Designing an antibody Fv against Vampirovibrio acylphosphatase

The target is acylphosphatase from Vampirovibrio: MSSKNATDMLVAKRIIVSGKVQGVGFRYGLAEVARGLHIWGWCRNVPDGTVEAFLQGEAGRMAQVLEWIRQGPPGARVQQVRIEDQAVLEPMLEETIQVFEIRR

The starting Fv, with heavy (HC) and light (LC) chains each numbered sequentially: VH: EVQLQQSGTVLARPGASVKMSCEASGYTLTVDFAHWLKKRPGQGLEWIGTISQNGTFTSYNQRFKGKAKLTAVTSTSTAYMELSSLTNEDSAVYYCTRLQFDDDTDEYFVYWGQGTTLTVSS VL: DIQMTQTTSSLSASLGDRVTISCRASQDISDLLTWYQQKPDGTVKLLIYYADTLASGVPSRFSGSGSGTDYSLTISNLEQEDVANYFCQQHKNGPRTFGGGTKLEIK

Modelled complex:
Amino acid sequence: MSSKNATDMLVAKRIIVSGKVQGVGFRYGLAEVARGLHIWGWCRNVPDGTVEAFLQGEAGRMAQVLEWIRQGPPGARVQQVRIEDQAVLEPMLEETIQVFEIRR
Amino acid sequence: EVQLQQSGTVLARPGASVKMSCEASGYTLTVDFAHWLKKRPGQGLEWIGTISQNGTFTSYNQRFKGKAKLTAVTSTSTAYMELSSLTNEDSAVYYCTRLQFDDDTDEYFVYWGQGTTLTVSS
Amino acid sequence: DIQMTQTTSSLSASLGDRVTISCRASQDISDLLTWYQQKPDGTVKLLIYYADTLASGVPSRFSGSGSGTDYSLTISNLEQEDVANYFCQQHKNGPRTFGGGTKLEIK
Repeated sequence: MSSKNATDMLVAKRIIVSGKVQGVGFRYGLAEVARGLHIWGWCRNVPDGTVEAFLQGEAGRMAQVLEWIRQGPPGARVQQVRIEDQAVLEPMLEETIQVFEIRR
Repeated sequence: EVQLQQSGTVLARPGASVKMSCEASGYTLTVDFAHWLKKRPGQGLEWIGTISQNGTFTSYNQRFKGKAKLTAVTSTSTAYMELSSLTNEDSAVYYCTRLQFDDDTDEYFVYWGQGTTLTVSS
Repeated sequence: DIQMTQTTSSLSASLGDRVTISCRASQDISDLLTWYQQKPDGTVKLLIYYADTLASGVPSRFSGSGSGTDYSLTISNLEQEDVANYFCQQHKNGPRTFGGGTKLEIK
């Protein structure tokens, strides 16, 4: 079988992380991991105390980002990670859609 | 406040291995990753790889896969890098860096170790 | 990999001068660019992040500018303490890459 299998497929996920996850560097840690793995999207602190993220990229690399999210940075206490599949955003000019952004 | 102390100068022969360390003190909650960099005279910095503080996430520059191995010990806040099969091309100063992000102010901090000099010669 | 180029490797100027150090990326890096100062004793200090945001504790005579592929660090009113090597780094994606540095000396 050629390498045109699921590991080449783009996937998109919306993520809600609950627990002690704000004020502990979670968004920054997520940005470092995502950028290093060529995962695009954004994350933000939500007023209810959760961290919300949108992630898009190759399925195998997405799995690595999700594994990090379940642990979080040293000061975090992750209690729940909700994952919702999302429609993959259509490709645009690379510089307009291939960035990971920390939102406020 | 945060200080990174790297292990001392290493003199090595070709073909040997070396393991160097980077210990963080004055540590605060938001620093999660250690980055390792190589600096040769007359050349720019090269990124070798990144390791999370608990060692569960690593990412390597493809050029250093098989050359460098990153590990970490959370209880001592120490990151390690092992370089194997040394050649003259591995003679360099090696830096570790760590990042801190203040969630309240959105301020970004980068801490650098003092560097570890490795000389590989016969 | 995104290549970062600083075409000027060394630069001499006088106290009080204004100098500009350039950094070019091989592709758009969406302002995800950091400037560092390495003093002669080897210590490295963050100056600018996100292309134009001044790091805490850095004098206001330092500023960053640029977008897309072309970025600059400007130092106004040079002081003796500004003798250093200045280099850029991108963190948009993939392997982190650095400019080759620009050594600044005072005549």

All structures and binding outcomes here are computed predictions, not experimental measurements.

Candidate 1 has tyrosine in place of HC Phe57 and proline in place of HC Tyr108. Of the two, the starting design and this candidate, the better predicted binder is the starting design, by far. HC Phe57 rests against Val33 and Leu37 on a target helix, and HC Tyr108 grazes target Tyr28. The candidate has no reliable pose. A hydroxyl may suit that hydrophobic patch poorly, or proline may distort CDR-H3.

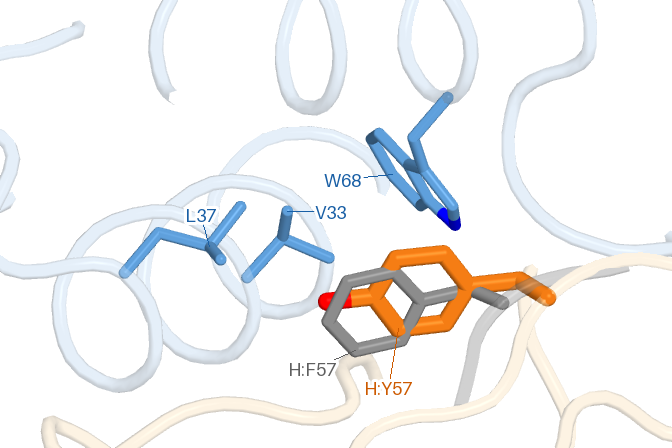
Tyrosine (orange) in place of HC Phe57 (gray), laid onto the earlier pose, with target Val33, Leu37 and Trp68 (blue). Here and below, any dashes link polar atoms that lie close in one sampled model; the description keeps to bonds found in a majority of the models.

Candidate 2 has tyrosine in place of HC Leu29 and tryptophan in place of LC His91. As modelled, this is a loss for binding. Tryptophan lies against target Arg35, which histidine only brushed, while tyrosine gives up leucine's faint contact with target Pro74 and Gly75. The backbone hydrogen bond between LC Gly94 and target Arg35 also disappears, so the added bulk may unsettle its neighbors.

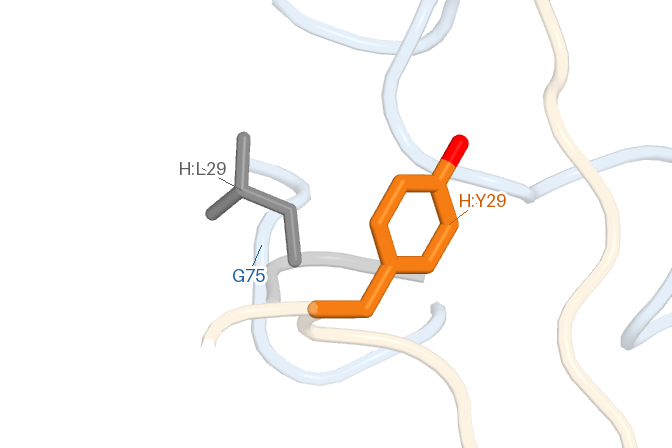
Tyrosine in place of HC Leu29, with target Gly75.

Candidate 3 brings glycine in place of HC Leu29 and aspartate in place of LC Ser30. The predicted outcome for binding is a steep decline. The leucine only skims target Pro74 and Gly75, and the serine target Val99, so these contacts do not explain it. The candidate cannot be placed with confidence.

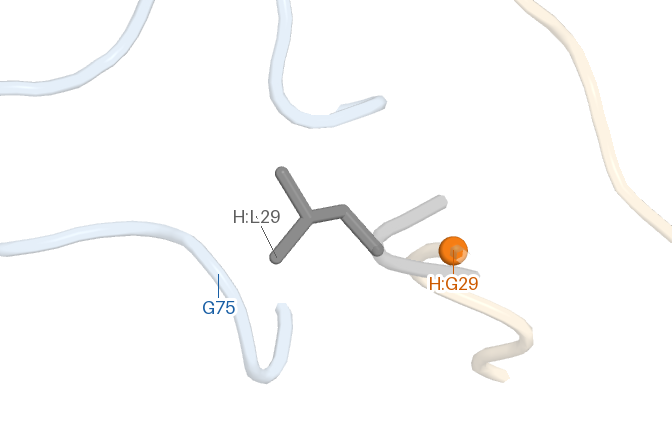
Glycine in place of HC Leu29, with target Gly75.

Candidate 4 puts glutamine in place of LC Lys92 and threonine in place of LC Arg96. With these swaps, recognition of the target is expected to deteriorate. The lysine hardly reaches target Arg35 and Gln98, but the arginine forms a salt bridge with target Glu32. No dependable pose emerges. Short, neutral threonine plausibly removes that bridge and offers nothing in return.

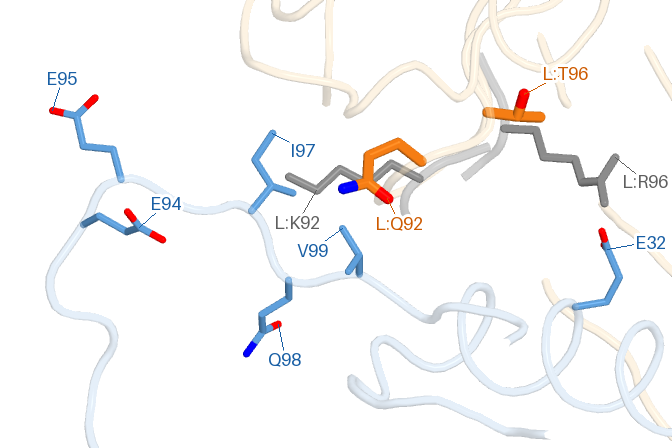
Glutamine in place of LC Lys92 and threonine in place of LC Arg96, with target Glu32, Glu95 and Gln98.

Candidate 5 has methionine in place of HC Phe57 and leucine in place of LC Tyr50. The pair makes predicted binding much weaker. The phenylalanine covers target Val33 and Leu37, whereas the tyrosine just grazes target Ile102. The new pose is uncertain, but flexible methionine may fit the helix less well than a flat ring.

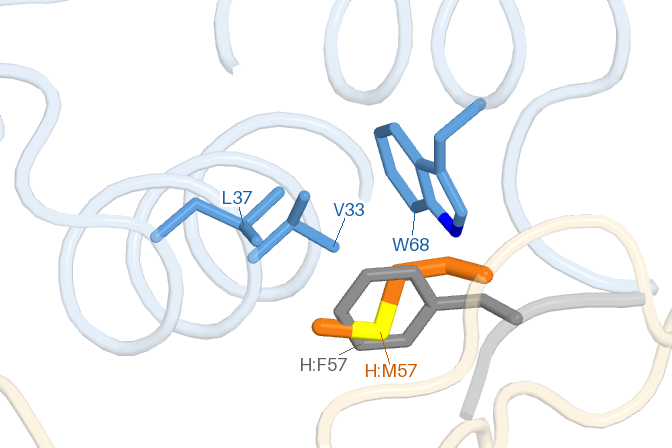
Methionine in place of HC Phe57, with target Val33, Leu37 and Trp68.

Candidate 6 has serine in place of LC His91 and tyrosine in place of LC Arg96. Applied to the running best, still the starting design, the pair favors predicted binding. Serine, like histidine, only brushes target Arg35. Tyrosine trades the salt bridge for hydrogen bonds to the backbone of target Glu32 and Gly36, and lies against that glycine. Glycine leaves a helix surface open, which may suit a ring with a polar tip. Both swaps are carried forward.

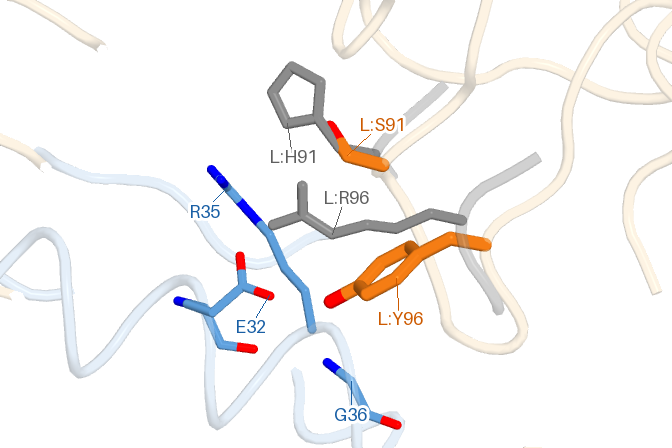
Tyrosine in place of LC Arg96 and serine in place of LC His91, with target Glu32, Arg35 and Gly36.

Candidate 7 brings glutamine in place of HC Phe33 and alanine in place of LC Pro95. Between it and the running best, the running best is much the better predicted binder. The phenylalanine nestles among target Gly29, Glu32, Val33 and Trp68, while the proline skims target His38. With no trustworthy pose, we can only infer that polar glutamine replaces the ring poorly, or that CDR-L3 needs proline's stiffness.

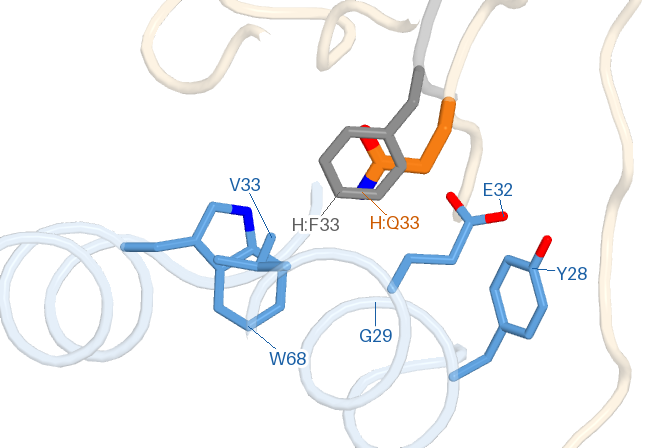
Glutamine in place of HC Phe33, with target Gly29, Glu32, Val33 and Trp68.

Candidate 8 puts arginine in place of LC Ser30 and alanine in place of LC Leu32. By prediction, this is a large loss for binding. Arginine leans on target Val99, which serine scarcely reached, but alanine loses leucine's packing against target Arg35. The pose shifts, and HC Phe33 and HC Phe57 both lose contact with target Trp68. CDR-L1 may therefore help seat the heavy chain too.

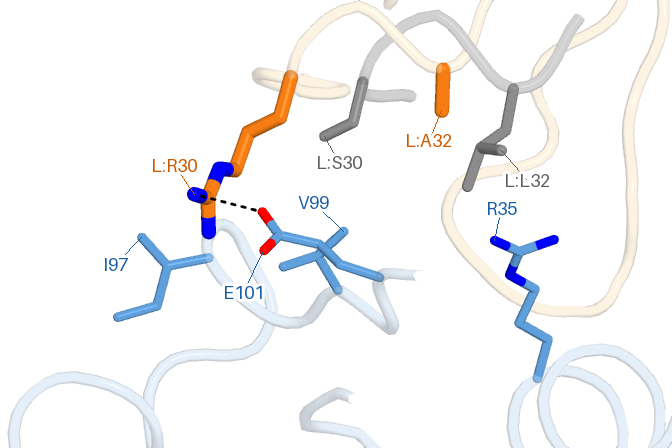
Arginine in place of LC Ser30 and alanine in place of LC Leu32, with target Arg35 and Val99.

Candidate 9 has leucine in place of HC Phe33 and asparagine in place of LC Tyr96. The computed result for binding is a sharp decline. Leucine still meets target Glu32 and Val33 but no longer Gly29 or Trp68. Asparagine makes no lasting contact, forfeiting tyrosine's hydrogen bonds to the target backbone. Both replacements seem too small to do the work of the rings.

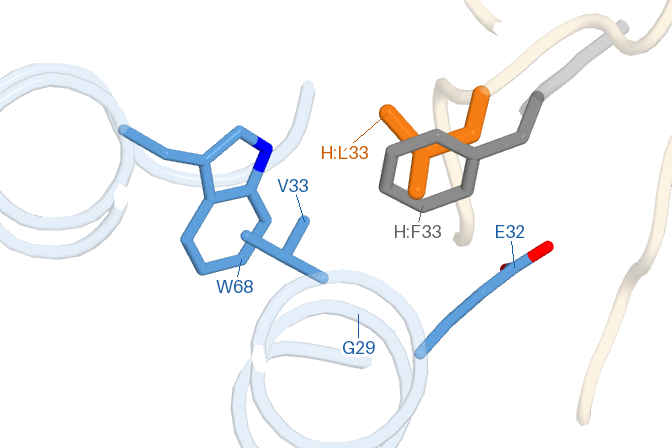
Leucine in place of HC Phe33, with target Gly29, Glu32, Val33 and Trp68.

Candidate 10 brings arginine in place of HC Thr30 and leucine in place of LC Asn93. Should both swaps be made, recognition is predicted to deteriorate. The threonine sits against target Val24 and the asparagine against target His38. Arginine merely brushes target Gly23, Val24 and Pro74, and leucine target Trp40 and Gln98, suggesting that the compact originals fit better.

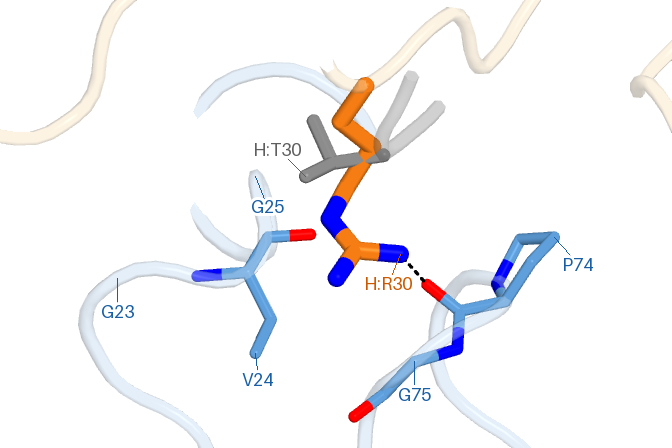
Arginine in place of HC Thr30, with target Gly23, Val24 and Pro74.

Candidate 11 has aspartate in place of LC Ser91 and arginine in place of LC Tyr96. Together they make modelled binding weaker. Aspartate gains a salt bridge with target Arg35, and arginine one with target Glu32. However, tyrosine's backbone hydrogen bonds are gone, the new arginine sits near the like charge of target Arg35, and heavy-chain packing against target Trp68 is lost. These costs apparently outweigh the bridges.

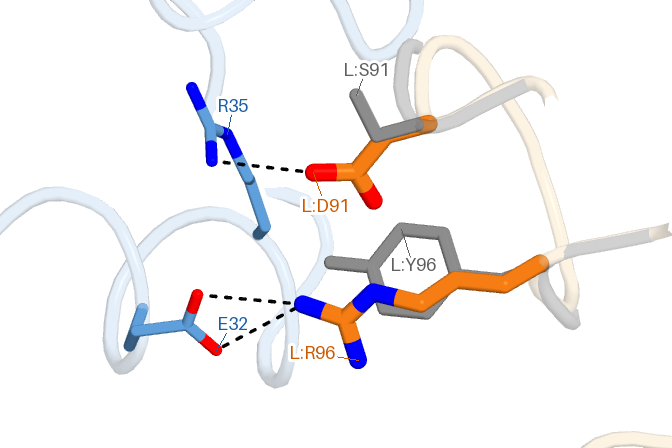
Arginine in place of LC Tyr96 and aspartate in place of LC Ser91, with target Glu32 and Arg35 and the old binder laid onto the new pose.

Candidate 12 puts tyrosine in place of HC Asp103 and glutamine in place of LC Tyr96. Applied to the running best, the pair strongly disfavors predicted binding. The aspartate hydrogen-bonds to the backbone of target Gly23, Val24 and Gly25 and pairs with target Arg27, a role that bulky, neutral tyrosine is unlikely to fill. No reliable pose results, and losing the ring beside target Gly36 may contribute as well.

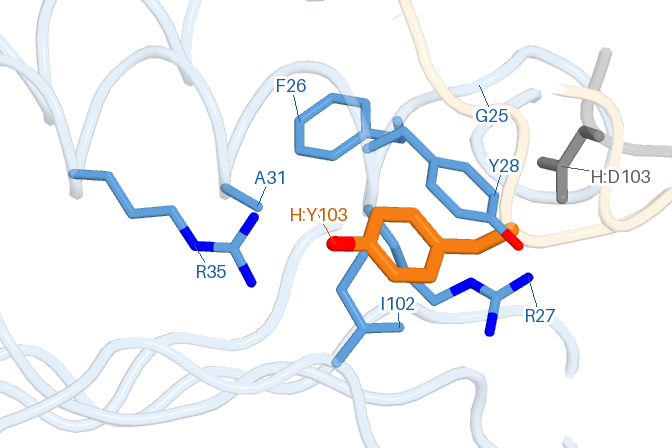
Tyrosine in place of HC Asp103, laid onto the earlier pose, with target Gly25, Arg27 and Tyr28.

Candidate 13 has leucine in place of HC Asp103 and threonine in place of LC Gly94. Of the two designs, the running best is by far the better predicted binder. Leucine is near aspartate in size but offers the target loop neither charge nor side-chain hydrogen bonds. Threonine may also disturb glycine's backbone hydrogen bonds to target Arg35 and His38. The pose is too uncertain to check either idea.

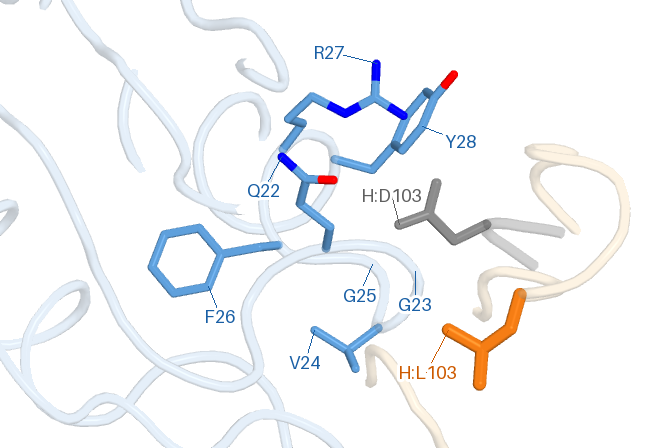
Leucine in place of HC Asp103, with target Gly23, Val24, Gly25 and Arg27.

Candidate 14 brings glutamate in place of LC Tyr50 and histidine in place of LC Gly94. As computed, this is a gain for binding. Where tyrosine grazed target Tyr28, glutamate forms a salt bridge with target Arg104. Histidine exchanges glycine's backbone bonds for a hydrogen bond to target Glu32 and packing against target Arg35 and Gly36. HC Asp106 also gains a bridge to target Arg27. Either swap may be responsible, and both are carried forward.

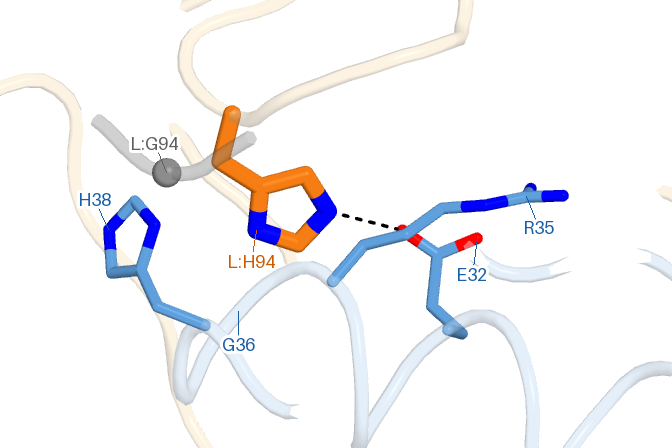
Histidine in place of LC Gly94, with target Glu32, Arg35, Gly36 and His38.

Candidate 15 has tyrosine in place of HC Val31 and isoleucine in place of LC Asp28. The predicted outcome for binding is an improvement. The valine has no stable contact in the running best, whereas tyrosine reaches target Gly29, Trp68, Pro73 and Pro74, a nonpolar surface well suited to a ring. Isoleucine, like aspartate, only skims the target near Thr96. The contacts point toward tyrosine, though its effect is not isolated. Both swaps are carried forward.

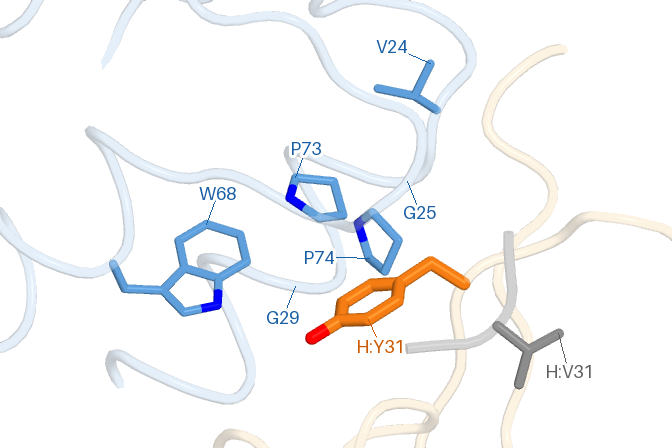
Tyrosine in place of HC Val31, with target Gly29, Trp68, Pro73 and Pro74.

Candidate 16 puts proline in place of HC Leu99 and glycine in place of HC Asp103. With these swaps, recognition is expected to deteriorate greatly. Proline preserves leucine's contact with target Tyr28. Glycine keeps a backbone hydrogen bond to target Arg27 but loses the salt bridge and the bonds to target Gly23, Val24 and Gly25. The missing carboxylate is the likelier cause, although proline could also reshape CDR-H3.

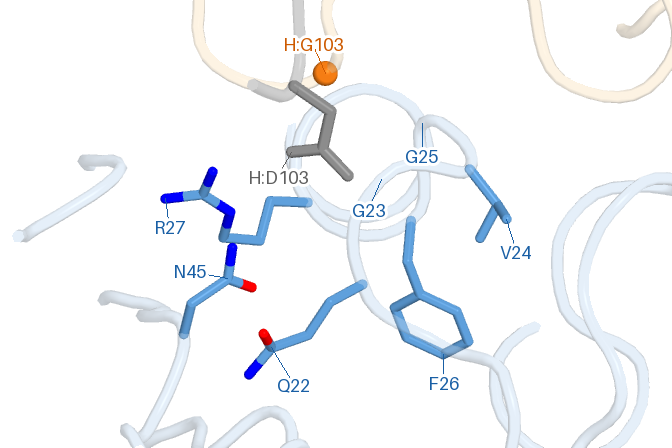
Glycine in place of HC Asp103, with target Gly23, Val24, Gly25 and Arg27.

The overall best is candidate 15, predicted to bind far better than the start, with a confidently modelled interface. It carries HC Tyr31 and LC Ile28, Glu50, Ser91, His94 and Tyr96.

Its sequence: VH: EVQLQQSGTVLARPGASVKMSCEASGYTLTYDFAHWLKKRPGQGLEWIGTISQNGTFTSYNQRFKGKAKLTAVTSTSTAYMELSSLTNEDSAVYYCTRLQFDDDTDEYFVYWGQGTTLTVSS VL: DIQMTQTTSSLSASLGDRVTISCRASQIISDLLTWYQQKPDGTVKLLIYEADTLASGVPSRFSGSGSGTDYSLTISNLEQEDVANYFCQQSKNHPYTFGGGTKLEIK

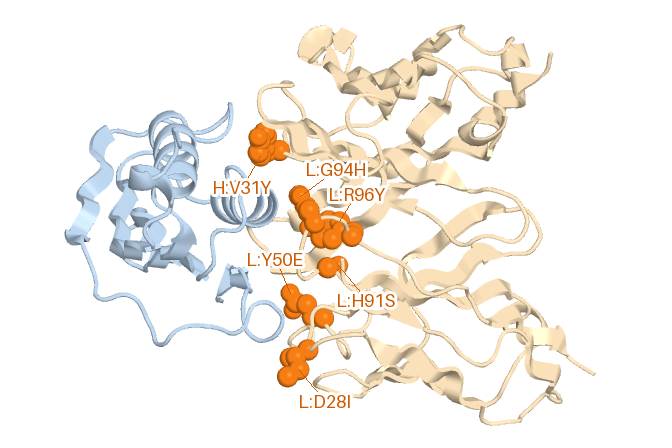
The final complex, with the target pale blue, the binder pale orange and side chains that differ from the start as orange spheres.

Because every swap comes paired, preferences at single positions are inferences. The predictions favor acidic side chains facing the target's arginines. HC Asp103 engages target Arg27 and the backbone of the Gly23 to Gly25 loop, HC Asp106 bridges target Arg27 and Arg104, and LC Glu50 also meets target Arg104.

Along the target helix, they favor rings. HC Tyr31 lies by target Gly29, Trp68, Pro73 and Pro74, HC Phe33 by target Tyr28, Gly29 and Glu32, and HC Phe57 by target Val33 and Leu37. Near target Glu32 and Gly36, the preferred rings can also hydrogen-bond, as LC His94 and LC Tyr96 do.

The predictions argue against removing the carboxylate of HC Asp103, replacing HC Phe33, HC Phe57 or LC Tyr96, shortening LC Leu32, and gaining a salt bridge at the price of a positive charge beside target Arg35.